The target is an EVE domain-containing protein from a Dehalococcoidia bacterium: MKSSPDQKPHCYFAVFGNPHTPGHVHVEEGGYGHKNLPEDLLQGDLLLLYCTGTYAKYQRSVPGFGIVSEVSKEFKKFKYDYFPFKIPLPLEYIRFQLTNQDLDKLSNIRFDSYWFFRISNESFSSVMRGALLSSNKNVF

The starting binder is a nanobody (VHH): QVQLQESGGGLVQPGGSLRLSCAASGTILSFFANGWYRQAPGKERELVASINSDGRTRYAESVEGRFTISRDNVKNTLYLQMNSLKPEDTAMYYCRDPLTGSWGQGTQVTVSS

The site is largely helical. In the starting complex, target Glu92, Tyr93, Phe96 and Gln97 meet the binder's CDR3, CDR2 and adjoining framework, while a second stretch, from Ser126 to Phe140, meets CDR2 and CDR1. Residues are numbered sequentially along each chain, not by an antibody scheme. Every structure and outcome here comes from computational prediction, and none is measured. Each trial makes one substitution in the working design, the best binder so far.

## Trial 1: Gly35→Asn

Binder Gly35, in CDR1, only grazes target Phe96. With Asn in its place, the nanobody is likely a far poorer binder than the working design in the prediction. The variant has no reliable pose and is discarded. Glycine probably leaves room for the Phe96 ring, which a polar side chain would crowd.

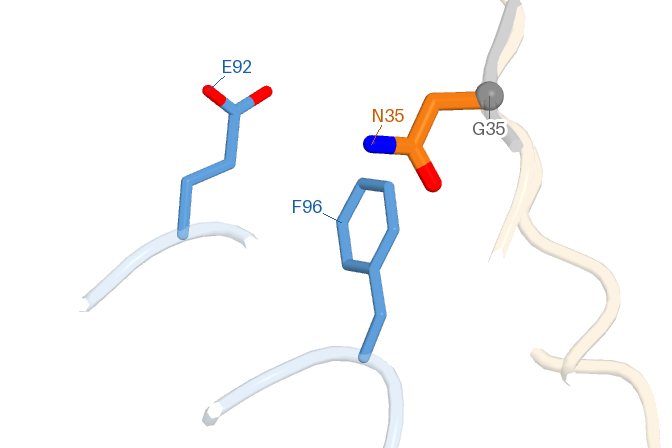
Gly35→Asn laid onto the earlier pose near target Glu92 and Phe96, with the old side chain gray, the new one orange and target residues blue. Only one of the repeated predictions is pictured each time, with dashes for its possible hydrogen bonds; the description keeps to bonds found in a majority of the models.

## Trial 2: Phe31→Tyr

Binder Phe31, in CDR1, rests against target Leu133. Predicted affinity stays about level with Tyr, and Phe is kept. The new ring still meets Leu133, although binder Ser53 loses its backbone hydrogen bond to target Gln97. The added hydroxyl seems to offer little at a hydrophobic contact.

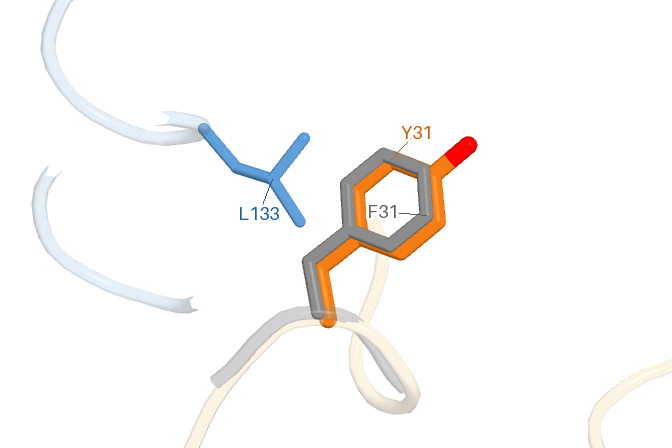
Phe31→Tyr beside target Leu133.

## Trial 3: Ile28→Met

Binder Ile28, also in CDR1, lies against target Phe140. With Ile28→Met, the binder appears in the model to hold the target about as tightly, and Ile stays. Methionine finds no lasting contact, which suggests that this peripheral packing contributes little.

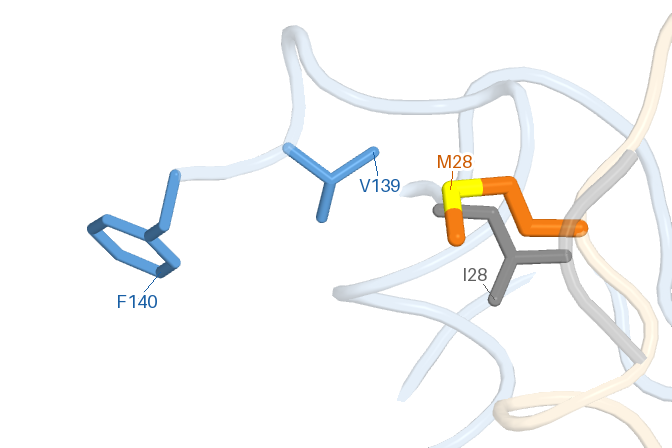
Ile28→Met with target Val139 and Phe140.

## Trial 4: Ser50→Arg

Binder Ser50, in CDR2, sits against target Phe96. Swapped into the working design, Arg severely impairs predicted binding and is rejected. No dependable pose emerges. A long, charged side chain probably cannot fit where Phe96 nestles among binder Ala33, Tyr37, Leu47 and Pro98.

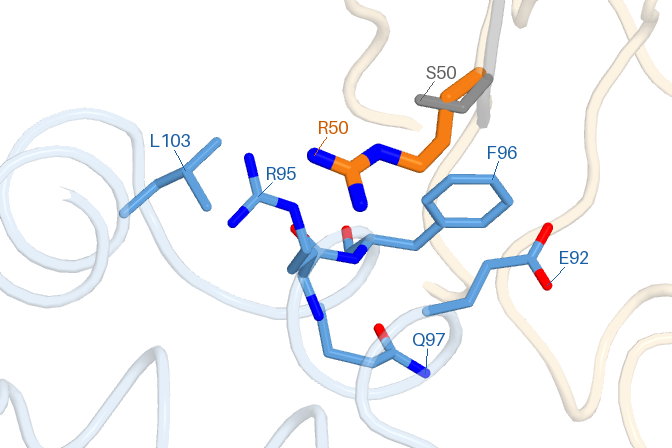
Ser50→Arg laid onto the earlier pose, with target Glu92, Arg95, Phe96, Gln97 and Leu103.

## Trial 5: Gly101→Gln

Binder Gly101, in CDR3, has no consistent contact with the target. The Gly101→Gln variant's computed affinity is higher, and it becomes the working design. Glutamine reaches target Pro90, and its methylene groups plausibly add packing against the proline ring where glycine offers no side chain.

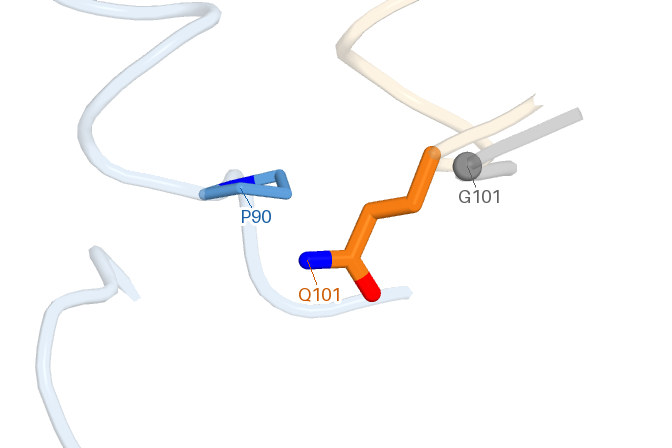
Gly101→Gln beside target Pro90.

## Trial 6: Pro98→Asn

Binder Pro98, in CDR3, fits against target Glu92, Tyr93 and Phe96. Asn here gives what is predicted to be a much poorer binder, so Pro remains. The model cannot place the variant with confidence. Proline presumably both stiffens the loop and presents a nonpolar ring to the aromatic residues, and asparagine does neither.

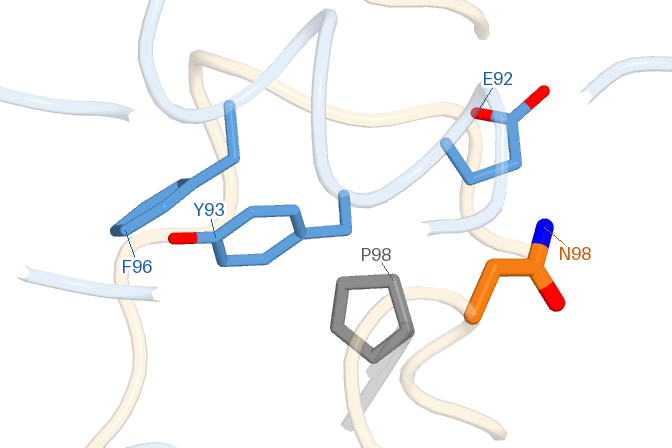
Pro98→Asn with target Glu92, Tyr93 and Phe96.

## Trial 7: Asn52→Ser

Binder Asn52, in CDR2, touches target Gln97 and hydrogen-bonds to it. Expected affinity is essentially flat with Ser, and Asn is retained. Serine keeps the packing without the hydrogen bond, while binder Arg56 gains a bond to target Ser126. Either the lost bond matters little or the new one offsets it.

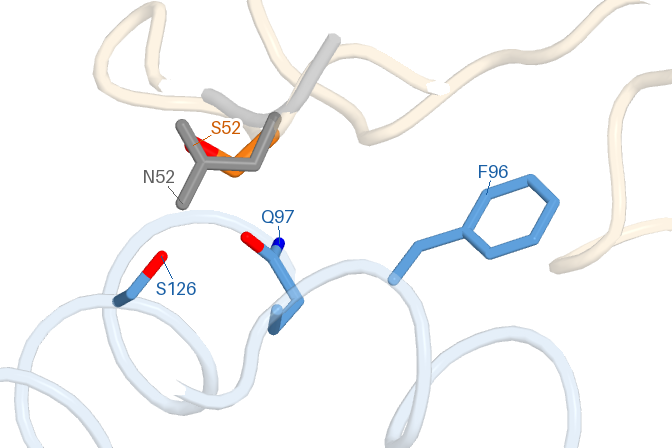
Asn52→Ser with target Phe96, Gln97 and Ser126.

## Trial 8: Gly26→Arg

Binder Gly26, in CDR1, just brushes target Phe140. With Gly26→Arg, the binder is predicted to bind more tightly, and the substitution is carried forward. The arginine itself makes no stable target contact. Elsewhere, binder Ala33 now meets target Tyr93, Asn52 bonds to the backbone of Gln97, and Arg56 leans on Glu122. The effect may be indirect, perhaps through the shape of CDR1, but the contacts do not establish a cause.

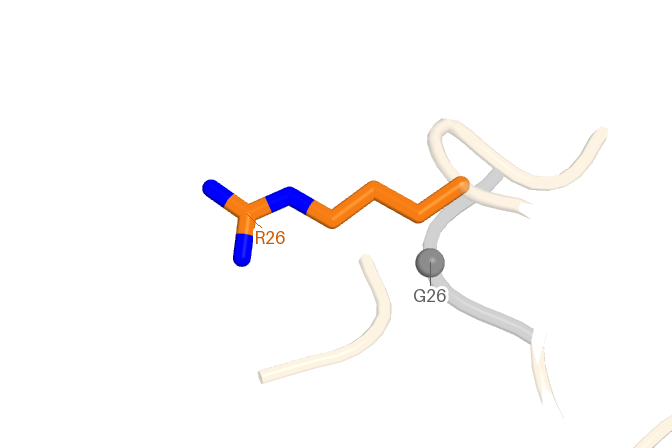
Gly26→Arg, with no target residue near enough to be drawn.

## Trial 9: Asn52→Tyr

Binder Asn52 now lies against target Gln97 and bonds to its backbone. Introducing Tyr weakens modelled binding, and the working design stands. The nanobody adopts a different pose, in which Tyr52 bonds to the backbone of target Glu28 and contacts Asp81 and Tyr82. Since the smaller serine is tolerated, the ring is probably too bulky for the original site.

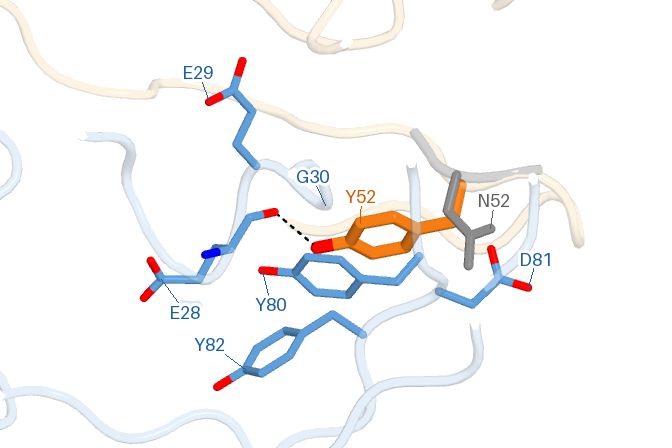
Asn52→Tyr with the old binder laid onto the new pose, showing target Glu28, Glu29, Gly30, Tyr80, Asp81 and Tyr82.

## Trial 10: Gln101→Gly

Binder Gln101 rests on target Pro90, and this substitution restores the starting glycine. The variant's predicted affinity is lower, so Gln stays. The Pro90 contact disappears, as does the packing of binder Arg56 against target Glu122. Together with trial 5, this supports the value of a side chain that reaches Pro90.

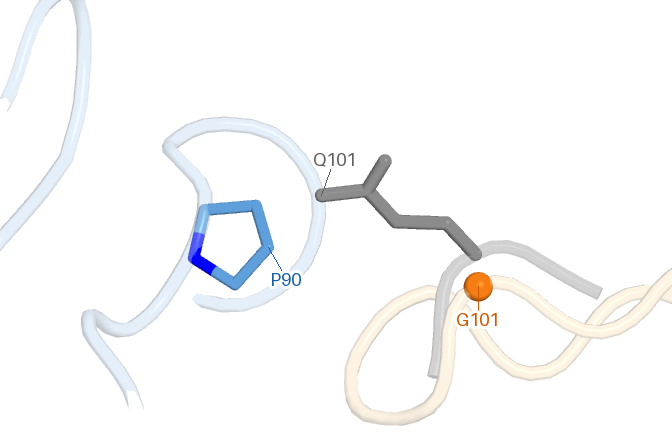
Gln101→Gly beside target Pro90.

## Trial 11: Ser53→Thr

Binder Ser53, in CDR2, bonds to target Gln97 through both backbone and side chain, bonds to the backbone of Ser126, and touches Arg129. Thr makes a better binder in the prediction and enters the working design. It keeps the Gln97 bonds and the Arg129 contact, gives up the Ser126 bond, and reaches Gly130. Elsewhere, binder Phe32 gains target Lys137, while binder Asp54 and Arg56 lose contact with target Glu122, ending a like-charge encounter for Asp54. The added methyl group may fill space over Gly130, though relief of that repulsion could also contribute.

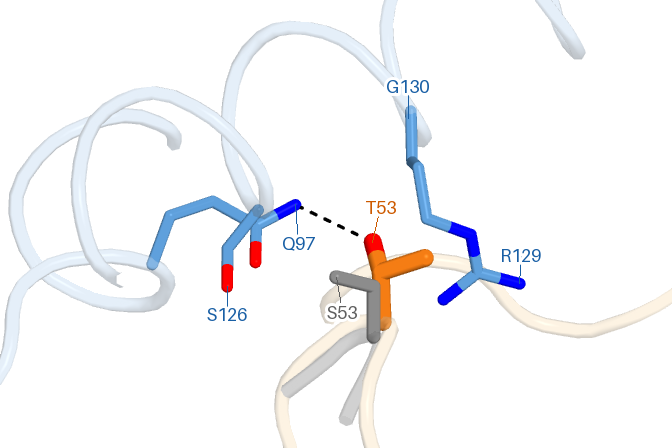
Ser53→Thr with target Gln97, Ser126, Arg129 and Gly130.

## Trial 12: Asp54→Asn

Binder Asp54, in CDR2, forms a hydrogen bond to target Ser126 and a salt bridge with Arg129. Computed affinity goes down with Asn, and Asp is kept. Asparagine merely touches Ser126 and offers Arg129 a neutral hydrogen bond. Binder Phe31 regains target Leu133, but Arg58 loses Leu103. Because Asp and Asn are so close in size, the missing charge is the likeliest cause.

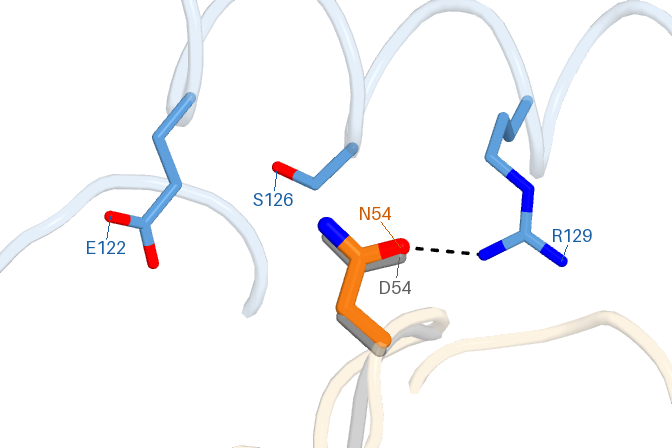
Asp54→Asn with target Glu122, Ser126 and Arg129.

## Trial 13: Phe32→Pro

Binder Phe32, in CDR1, lies across target Leu133, Ser134 and Lys137. With Phe32→Pro, the binder is expected to bind about as tightly, and Phe remains. Proline settles against Gly130 and Ser134 instead, so this surface apparently accepts a compact nonpolar ring as readily as an aromatic one.

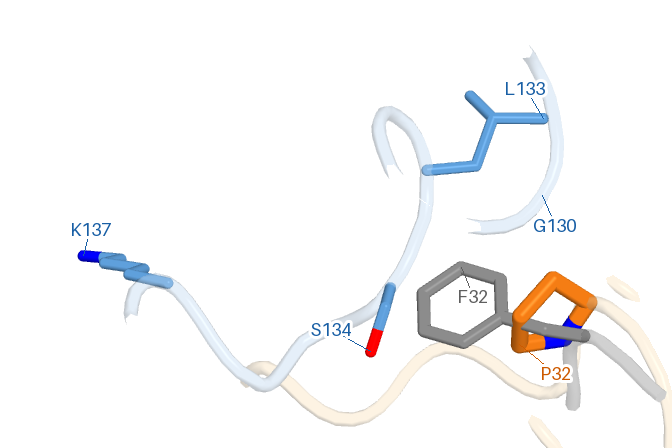
Phe32→Pro with target Gly130, Leu133, Ser134 and Lys137.

## Trial 14: Arg26→Gly

Binder Arg26 has no persistent partner on the target. Putting the starting Gly back impairs predicted binding, so Arg is retained. Glycine makes no lasting contact either, and binder Phe32 loses target Lys137. This agrees with trial 8 and again hints at an effect on CDR1, although the mechanism remains uncertain.

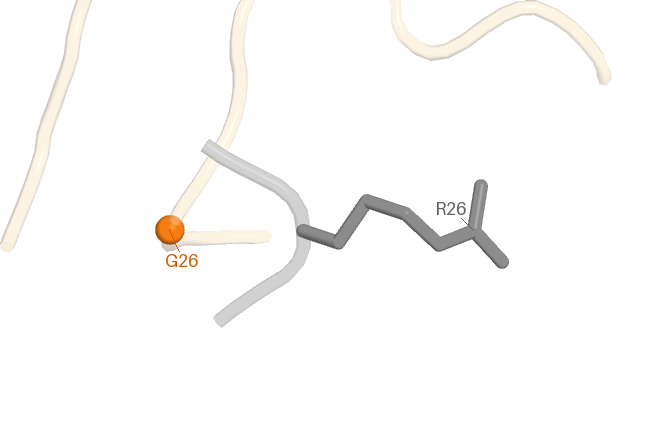
Arg26→Gly, with no target residue within drawing range.

## Trial 15: Asn52→Asp

Binder Asn52 still touches target Gln97 and bonds to its backbone. The Asn52→Asp variant's modelled affinity is far lower, and it is set aside. No trustworthy pose is found. Serine is tolerated without that bond, so its loss alone seems insufficient. More probably, a negative charge is costly so close to the target backbone and binder Asp54.

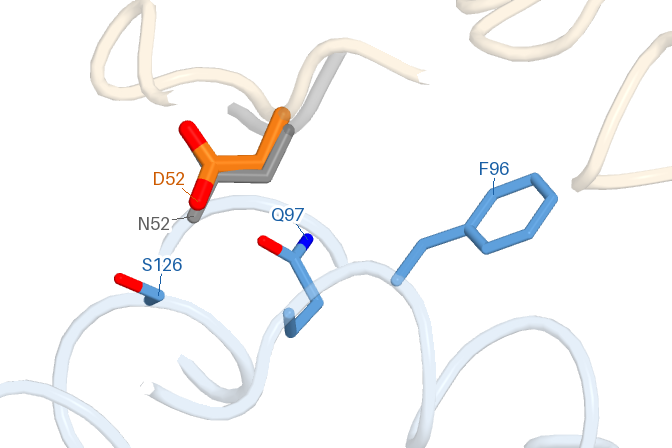
Asn52→Asp laid onto the earlier pose, with target Phe96, Gln97 and Ser126.

## The final design and the target's preferences

The best design overall is that of trial 11, carrying Gly26→Arg, Ser53→Thr and Gly101→Gln: QVQLQESGGGLVQPGGSLRLSCAASRTILSFFANGWYRQAPGKERELVASINTDGRTRYAESVEGRFTISRDNVKNTLYLQMNSLKPEDTAMYYCRDPLTQSWGQGTQVTVSS

It is predicted to bind far better than the starting nanobody, and its modelled interface is moderately confident.

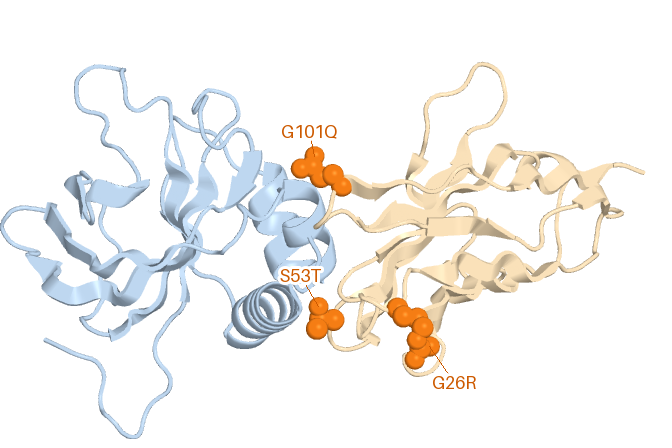
The whole final complex, with the target pale blue, the binder pale orange and side chains that differ from the start as orange spheres.

The predictions favor a close fit around target Tyr93 and Phe96, with Pro at binder position 98 and small residues at 35 and 50. Beside target Gln97, they favor a small neutral side chain at 52 and Thr at 53. Target Arg129 is best met by an acidic residue at 54, and Pro90 by a side chain at 101 that can reach it, such as Gln. Arg is preferred over Gly at 26, despite lacking a steady contact.

Other binder residues support the modelled interface but are untested: Tyr37 and Arg96 pair with target Glu92, and Arg56 and Arg58 bond to the target backbone from Arg95 to Leu98. Binder positions 28, 31 and 32 tolerate the alternatives tried, without predicted gain. The changes to avoid are added bulk or charge around target Phe96, loss of binder Pro98, a large or acidic residue at 52, and removal of the charge at 54.